The target is a DUF2849 domain-containing protein from Alphaproteobacteria.

Target sequence: MKVITANRLLDGDVVWLGAGNAWVERITMAEVFEGKDAVAGALATGAAAEKNQEVVGVYDTDVTLENGVITPKRLREKIRAAGPTTHPNLGKQAQAVSA

Starting nanobody, numbered sequentially along its chain: EVQLLESGGGEVQPGGSLRLSCAASGFTFSSLPMSWYRQAPGKQREWVSTIFTSGVTRYAESVKGRFTISRDNAKNTLYLQMSSLRAEDTAVYYCATYNPFGSGYYVEEPAYWGQGTLVTVKP

The predicted pose of the binder on its target:
């Protein structure tokens, strides 16, 4: 299984390609791709977003499920997925969730 | 408000079948992975199956080949078709999903859970 990741150009946050070609800030919301054709199509979507200056550094990375949780296989990607965003807007997003 | 409501649980003989449903509201259902978990009495809650937004499915080894997860995005409903049921499948089954609204600390476990539906496979 693979996910597509990049950094958002506007704020540098780690993002993943989600449903509907949206870039999401949590790996748990990422779209999961299987097979070479699906991954190639997703990378092309990412390349278009990069050309449109939405994101930079688009690549695919391997993930697995550990007790139902999407987990990157590589340590570097685990750190990226677990780290805080450059916009730790916990109050605003936490307020929306708790409502 | 995110709400998840399971149904379809009941008693069944070994080898029988049940179909669980989970009605979802309060978020864009089609934009999130959805999962089933279960908890037997005295045991830790365990992962059963996940369906991703792409349609990719994954199963715990203990249920692979017997359970089928599916979703109907038009009805905001998650399903678990269970067949060849065994006594060890007796548990409360929960549907679950991740936080659709925030970025916060990147939590590994689902943030939203249903109340559960009981499946009893008689010995």
């Amino acid at each position: 299984m693979k996910v597509i990741t990049a950094n958002r150009l506007l704020d540098g946050d780690v993002v993943w390609l989600g449903a509907g070609n949206a870039w999401v800030e949590r790996i748990t919301m990422a779209e999961v791709f299987e097979g070479k054709d699906a991954v190639a199509g997703a990378l092309a979507t990412g390349a278009a977003a990069e050309k449109n200056q939405e994101v930079v550094g688009v690549y695919d990375t391997d993930v697995t499920l550990e007790n139902g949780v999407i987990t990157p296989k590589r340590l570097r990607e685990k750190i990226r997925a677990a780290g805080p965003t450059t916009h730790p807007n916990l109050g605003k997003q936490a307020q929306a969730v708790s409502a | 408000e995110v709400q998840l409501l399971e149904s379809g649980g009941g008693e069944v003989q070994p080898g029988g079948s049940l179909r669980l449903s989970c009605a979802a509201s309060g978020f864009t259902f089609s934009s999130l992975p959805m999962s089933w978990y279960r908890q037997a009495p005295g045991k830790q809650r365990e992962w059963v199956s996940t369906i991703f937004t792409s349609g990719v499915t994954r199963y715990a080894e203990s249920v692979k080949g017997r359970f089928t997860i599916s979703r109907d995005n038009a009805k905001n409903t998650l399903y678990l078709q269970m067949s060849s049921l065994r006594a060890e499948d007796t548990a409360v089954y929960y549907c679950a999903t991740y936080n659709p609204f925030g970025s916060g600390y990147y939590v590994e476990e689902p943030a939203y859970w249903g109340q559960g539906t009981l499946v009893t496979v008689k010995p």

Every structure and binding outcome here is computed, not measured.

## Round 1

In the binder's CDR1, Ser31 grazes target Ala19 and Met29, while Leu32 rests against that methionine. What does Ser31Asp + Leu32Ser do?

Result: Computed binding goes up, and this variant becomes the parent for further changes. Both new residues make only light contact, but binder Pro33 and Pro100 now settle against target Met29. Removing the leucine may let the prolines approach, outweighing a lost backbone hydrogen bond from binder Asn99 to target Arg26.

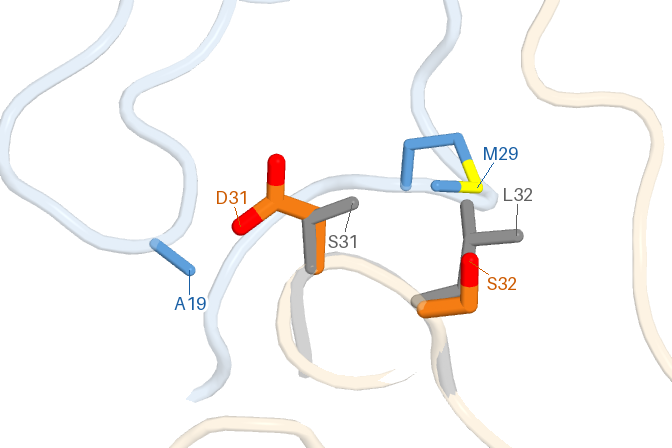
Ser31Asp + Leu32Ser beside target Ala19 and Met29, with old side chains gray, new ones orange and target residues blue. These views use one predicted model apiece and draw its polar contacts as dashes; the discussion ignores those that don't recur across predictions.

## Round 2

Binder Val56, in CDR2, lies against target Val32 and Glu34, and binder Tyr105, in CDR3, against target Ala82. How does Val56Glu + Tyr105Phe compare with the parent?

Result: It ranks far lower and is dropped. No reliable pose emerges, so the new contacts are unknown. Repulsion between the added glutamate and target Glu34 is plausible, though neither change is tested alone.

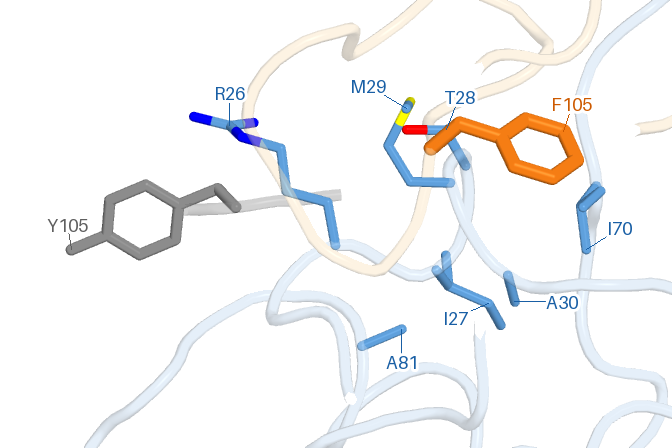
Tyr105Phe overlaid on the parent's pose, near target Arg26, Ile27 and Ala81.

## Round 3

Binder Gly104 only brushes target Ala81 and Ala82, and its neighbor Tyr105 leans on the latter. What follows from Gly104Tyr + Tyr105Thr?

Result: Computed binding is about the same, so the parent stays. The new tyrosine reaches target Leu90, while the threonine just skims target Arg26. One aromatic contact may be making up for the loss of another.

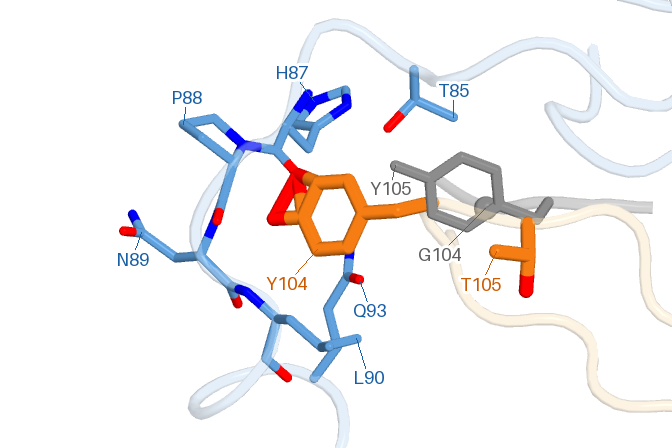
Gly104Tyr + Tyr105Thr near target His87, Leu90 and Gln93, with the parent overlaid on the new pose.

## Round 4

Target Met29 is touched lightly by binder Ser32 and more fully by CDR3's Pro100. What is the predicted effect of Ser32Glu + Pro100Asp?

Result: The predicted effect is strongly negative, and the parent is kept. The binder cannot be placed with confidence. Two carboxylates probably make poor neighbors for a hydrophobic methionine, and losing the proline may also loosen CDR3.

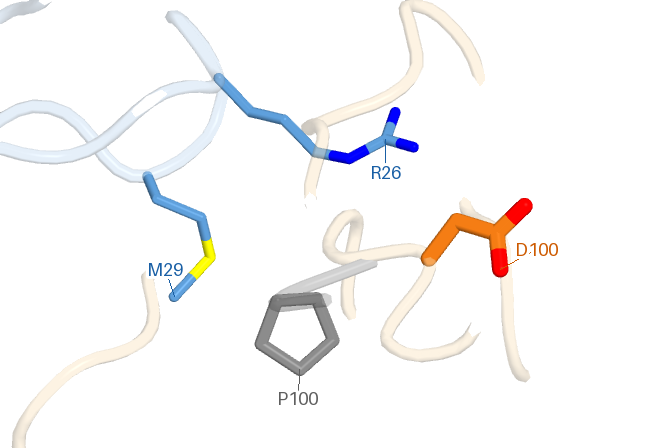
Pro100Asp overlaid on the parent's pose, with target Arg26 and Met29.

## Round 5

Phe52 in the binder's CDR2 sits against target Val32, Leu65 and Ile70. In CDR3, Asn99 has faint contact with target Arg26, Thr28 and Met29. Where does Phe52Ala + Asn99Tyr rank?

Result: Far lower than the parent, which remains. There is no trustworthy pose to inspect. Alanine is probably too small to cover the hydrophobic patch under the ring, and the tyrosine could add crowding.

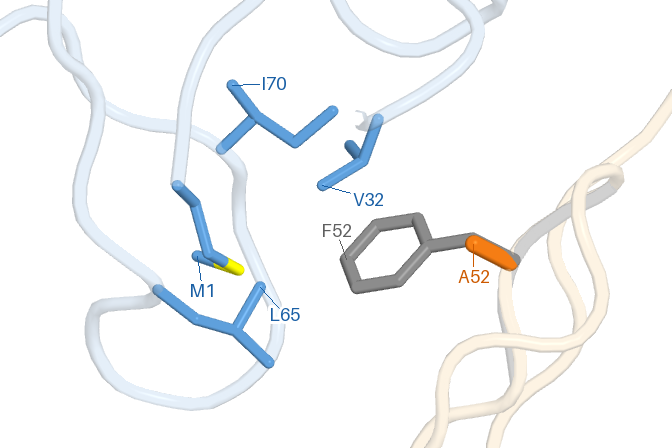
Phe52Ala overlaid on the parent's pose, among target Met1, Val32, Leu65 and Ile70.

## Round 6

Tyr98 in the binder's CDR3 rests on target Thr28 and hydrogen bonds to the backbone of target Gly68, next to the lightly engaged binder Asn99. How does Tyr98Met + Asn99Asp fare?

Result: It ranks about level and is not adopted. The methionine contacts target Thr28 and Val69, and the aspartate grazes target Met29, which binder Pro100 leaves. The added packing and a new backbone hydrogen bond from binder Gly104 to target Arg26 may offset the losses.

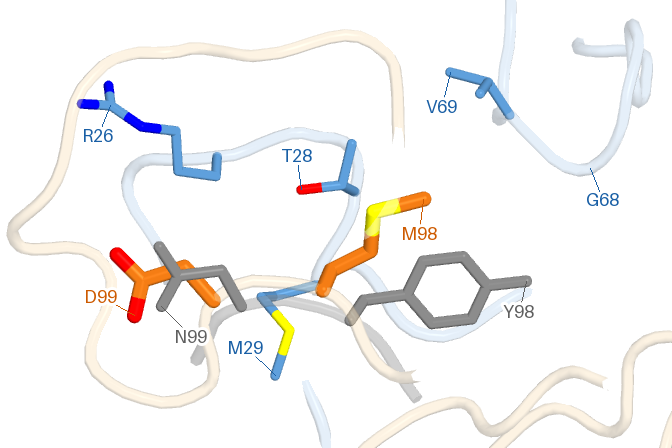
Tyr98Met + Asn99Asp with target Arg26, Thr28, Met29, Gly68 and Val69.

## Round 7

Ser54 in CDR2 contacts target Glu31 and hydrogen bonds to the backbone of target Val32. Val107 in CDR3 scarcely reaches target Arg26. What happens with Ser54Arg + Val107Tyr?

Result: The variant ranks higher and becomes the parent. The arginine gives up the hydrogen bond and lies along target Glu31 and Phe33, while the tyrosine meets helical target residues Lys78 and Ala81. Binder Asp31 closes on target Ala19, and binder Glu108 forms a salt bridge with target Arg26. The broader CDR3 contact is a likely contributor, although the changes are not separated.

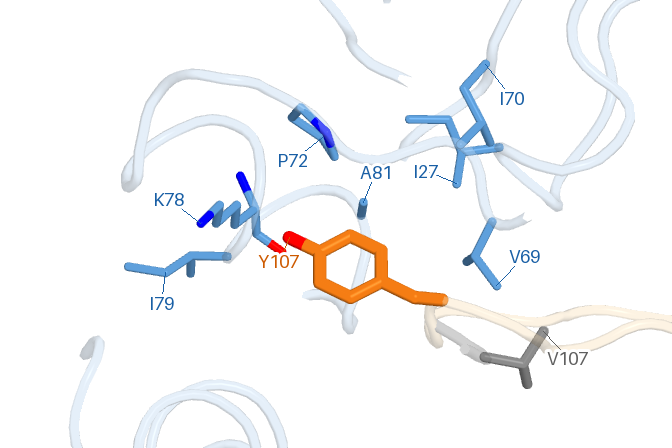
Val107Tyr among target Ile27, Val69, Lys78 and Ala81.

## Round 8

Binder Phe52 now covers target Val32 and Leu65, and the backbone of CDR3's Ser103 hydrogen bonds to target Arg26. How does computed binding respond to Phe52Leu + Ser103His?

Result: It goes down sharply, and both changes are discarded. The leucine keeps target Val32 but loses Leu65, and binder Val56 slips off target Val32. The histidine rests on target Glu25 without the former backbone bond. Leucine, though hydrophobic, may be unable to span the patch as a ring does.

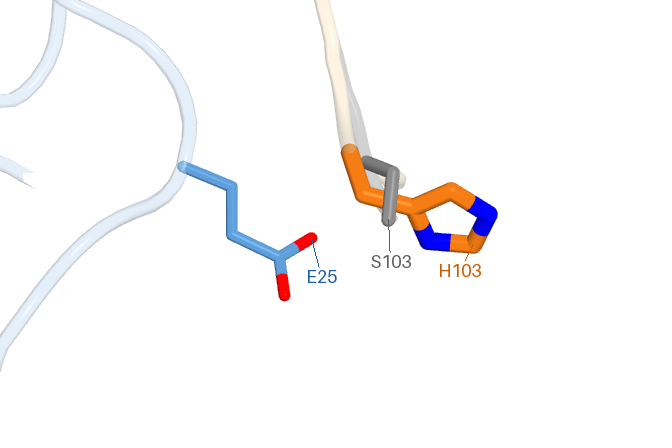
Ser103His beside target Glu25.

## Round 9

Pro33 in CDR1 sits on target Met29, and binder Tyr107 on target Lys78 and Ala81. What comes of Pro33Trp + Tyr107Met?

Result: The pair has a large negative predicted effect, so the parent stands. The tryptophan reaches target Ile27, Thr28, Val32 and Ile70 and hydrogen bonds to the backbone of target Ala30, while the methionine shifts to target Val69 and Thr71. However, binder Thr53, Val56 and Pro100 lose their packing with target Ala19, Val32 and Met29, respectively. The bulky ring may gain its contacts by displacing its neighbors.

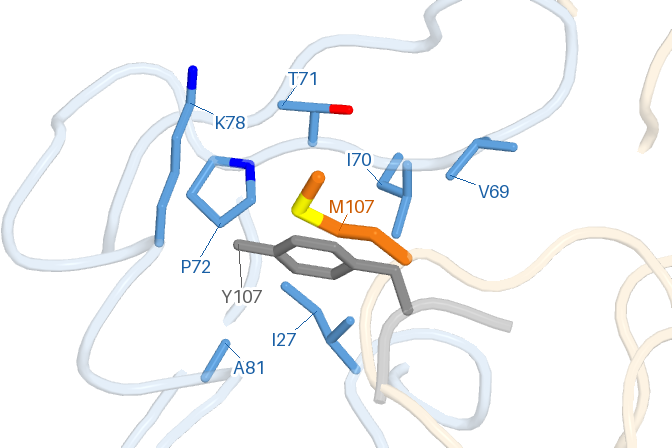
Tyr107Met with target Val69, Thr71, Lys78 and Ala81.

## Round 10

Binder Val56 fits against target Val32 and Glu34, while binder Gly104 now skims target Glu25 and Arg26. Where does Val56Met + Gly104Glu place?

Result: It ranks much lower and is set aside. The methionine keeps valine's partners and adds target Met1, but the glutamate finds no lasting contact. Binder Asn99 stops packing against target Arg26, although binder Thr53 and Tyr107 gain contacts. The contacts do not readily explain so large a drop; an unpaired charge near target Glu25 is one possibility.

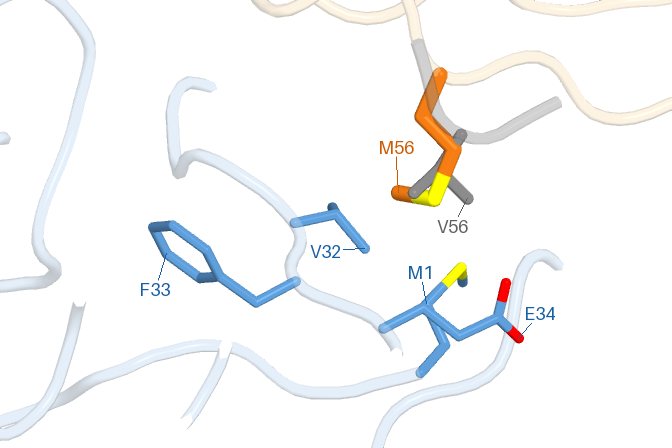
Val56Met with target Met1, Val32, Phe33 and Glu34.

## Round 11

Arg58 in CDR2 lies across target Met1 and Leu65 and forms a salt bridge with target Glu34. Tyr106 in CDR3 lightly touches target Ala81 and Ala82. What does Arg58Lys + Tyr106Glu do?

Result: Computed binding goes down, leaving the parent in place. The lysine preserves arginine's contacts, the glutamate meets target Ala82, and binder Thr53 and Arg54 gain hydrogen bonds to target Glu31. These contacts do not account for the decline, though a carboxylate may be ill suited to the nonpolar alanines.

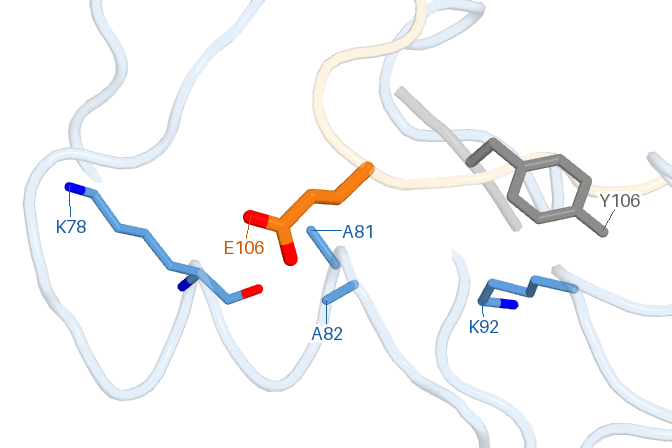
Tyr106Glu near target Lys78, Ala81, Ala82 and Lys92.

## Round 12

With binder Pro33 against target Met29, and binder Val56 against target Val32 and Glu34, how does Pro33Tyr + Val56Asp compare?

Result: The predicted effect is heavily negative, and neither change is kept. The tyrosine contacts target Thr28 and Ile70, hydrogen bonding to the latter's backbone, while the aspartate hardly reaches valine's partners. Binder Thr53 and Pro100 lose their packing, as they do with tryptophan at position 33. This suggests that a large ring there shifts the binder, and target Glu34 may also repel the aspartate.

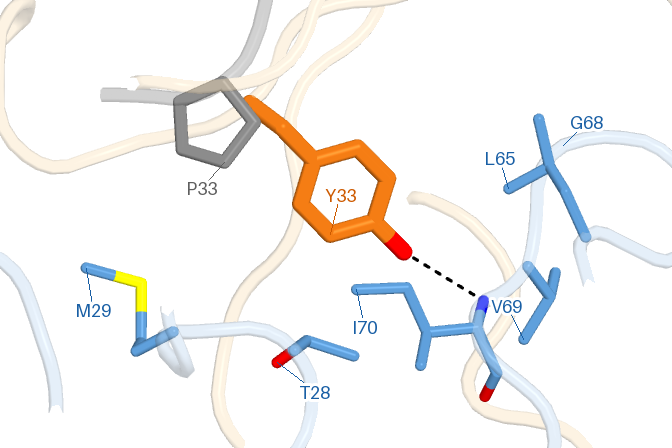
Pro33Tyr among target Thr28, Met29, Leu65 and Ile70.

## Round 13

Binder Arg54 runs along target Glu31 and Phe33, and Glu109 in CDR3 grazes target Val69. What is the outcome of Arg54Ser + Glu109Pro?

Result: The predicted effect is positive, making this the parent. The restored serine touches target Glu31 and regains its hydrogen bond to the backbone of target Val32, while binder Asp31 eases off target Ala19. The proline also only grazes target Val69, so any benefit from it may come from stiffening CDR3 or removing a charge. Serine and arginine at position 54 each appear in a favorable pair, leaving their relative merit unsettled.

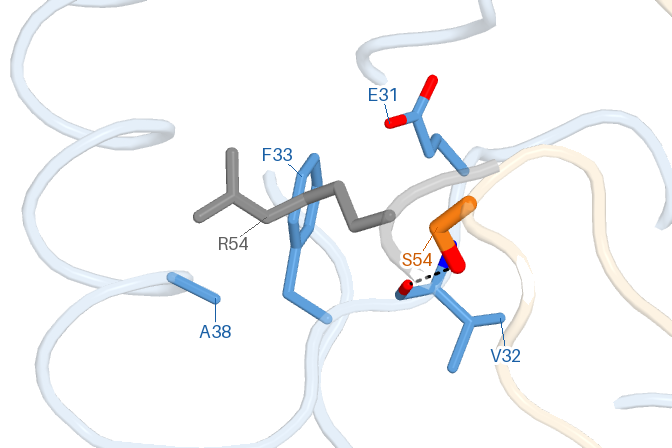
Arg54Ser beside target Glu31, Val32 and Phe33.

## Round 14

In this parent, binder Ser103 hydrogen bonds to target Glu25. Binder Tyr105 bonds through its backbone to target Arg26 and nestles against target Lys92, Gln95 and Ala96, hydrogen bonding to the backbones of the first two. How does Ser103Tyr + Tyr105Met fare?

Result: Computed binding holds roughly steady, and the parent is retained. The methionine merely brushes target Ala81 and Ala82, but the new tyrosine lies on target Glu25 and makes a backbone hydrogen bond to target Arg26. Binder Tyr107 also picks up target Val69. Either these gains compensate, or Tyr105's contacts matter less than they appear to.

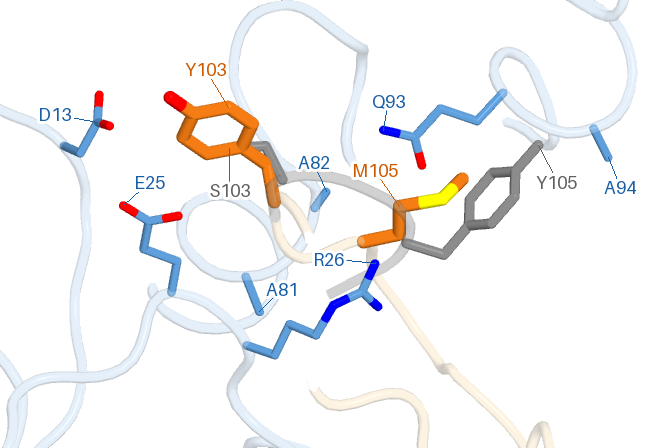
Ser103Tyr + Tyr105Met with target Glu25, Arg26, Ala81 and Ala82.

## Round 15

Ser35 in CDR1 just reaches target Gly68, and binder Tyr106 now lies against target Arg26, Ala81, Ala82 and Gly83. What follows from Ser35Tyr + Tyr106Asp?

Result: The variant ranks far lower and is rejected. The tyrosine only skims target Thr28 and Gly68, and the aspartate target Ile27 and Ala81. Binder Tyr98 loses its hydrogen bond, and binder Thr50 and Asn99 lose packing with target Leu65 and Arg26. Crowding at position 35 and the missing ring at 106 could both contribute.

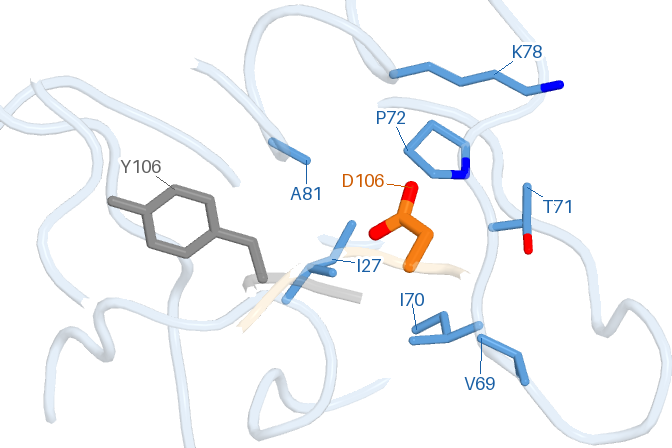
Tyr106Asp near target Ile27, Lys78 and Ala81, with the parent overlaid on the new pose.

## Round 16

Binder Asn99 and Gly102, both in CDR3, make backbone hydrogen bonds to target Arg26, and the asparagine also presses against it. What does Asn99Glu + Gly102Asp do to computed binding?

Result: It goes down steeply, so the parent carries on. No dependable pose is found. Acids might seem natural partners for arginine, but these bonds use the backbone, and replacing glycine may distort the loop. Aspartate is tolerated at position 99 in round 6, so charge there is unlikely to be the whole explanation.

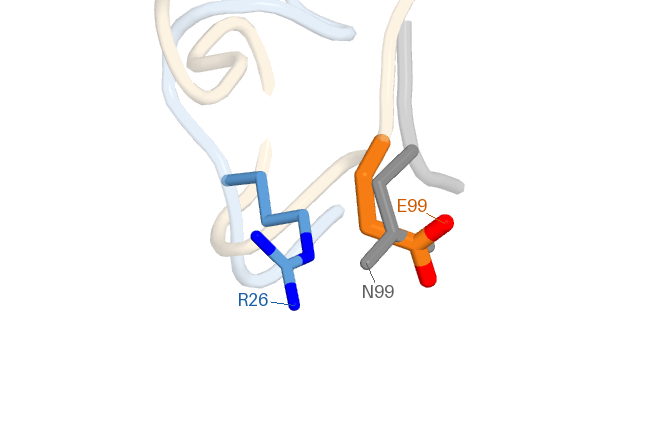
Asn99Glu overlaid on the parent's pose, beside target Arg26.

## Round 17

Binder Asp31 lightly touches target Ala19 and Met29. Binder Arg58 rests on target Met1 and Leu65 and pairs with target Glu34. Where does Asp31Thr + Arg58Glu rank?

Result: It ranks far lower, and the parent is unchanged. The prediction gives no convincing placement. The charge reversal probably turns the salt bridge with target Glu34 into repulsion, though a role for the threonine cannot be excluded.

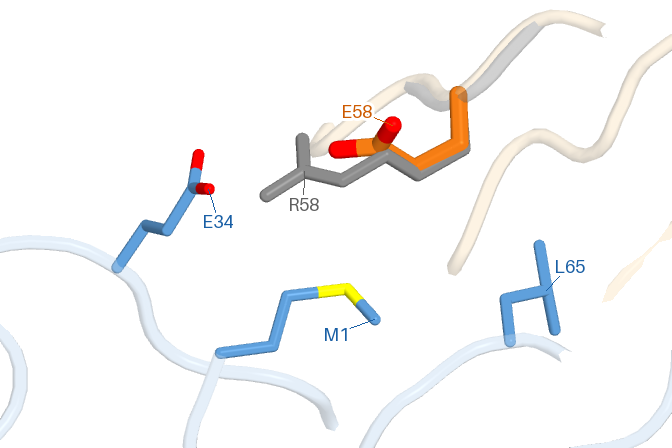
Arg58Glu overlaid on the parent's pose, with target Met1, Glu34 and Leu65.

## What the predictions favor

The best design is the parent from round 13, which carries Ser31Asp + Leu32Ser + Val107Tyr + Glu109Pro. It ranks far higher than the start, and its interface is predicted with confidence.

Final sequence: EVQLLESGGGEVQPGGSLRLSCAASGFTFSDSPMSWYRQAPGKQREWVSTIFTSGVTRYAESVKGRFTISRDNAKNTLYLQMSSLRAEDTAVYYCATYNPFGSGYYYEPPAYWGQGTLVTVKP

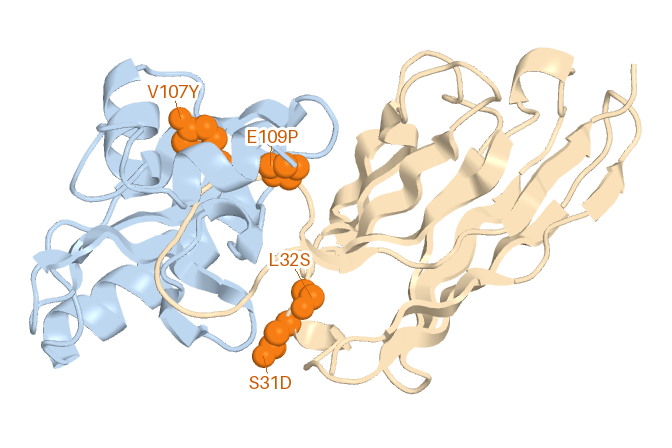
The whole final complex, with the target pale blue, the binder pale orange and side chains that differ from the start as orange spheres.

Because all changes come in pairs, preferences at single positions are inferences. In CDR2, the predictions favor aromatic Phe52 over target Val32, Leu65 and Ile70, with compact, nonpolar Val56 and positive Arg58 beside target Glu34. Binder framework residues Tyr37 and Trp47, never varied, hold the loop around target Asn67. Near target Met29, the favored binder arrangement is a small residue at 32 with prolines at 33 and 100.

In CDR3, they favor a loop that offers backbone hydrogen bonds and Glu108 to target Arg26, keeps Gly102 and Pro109, and lays Tyr106 and Tyr107 over target Ala81 and Ala82. Binder positions 98, 103 and 105 appear more tolerant. The predictions argue against large rings at binder positions 33 and 35, smaller side chains at 52, and acids at 32, 56, 58, 100, 102, 104 and 106.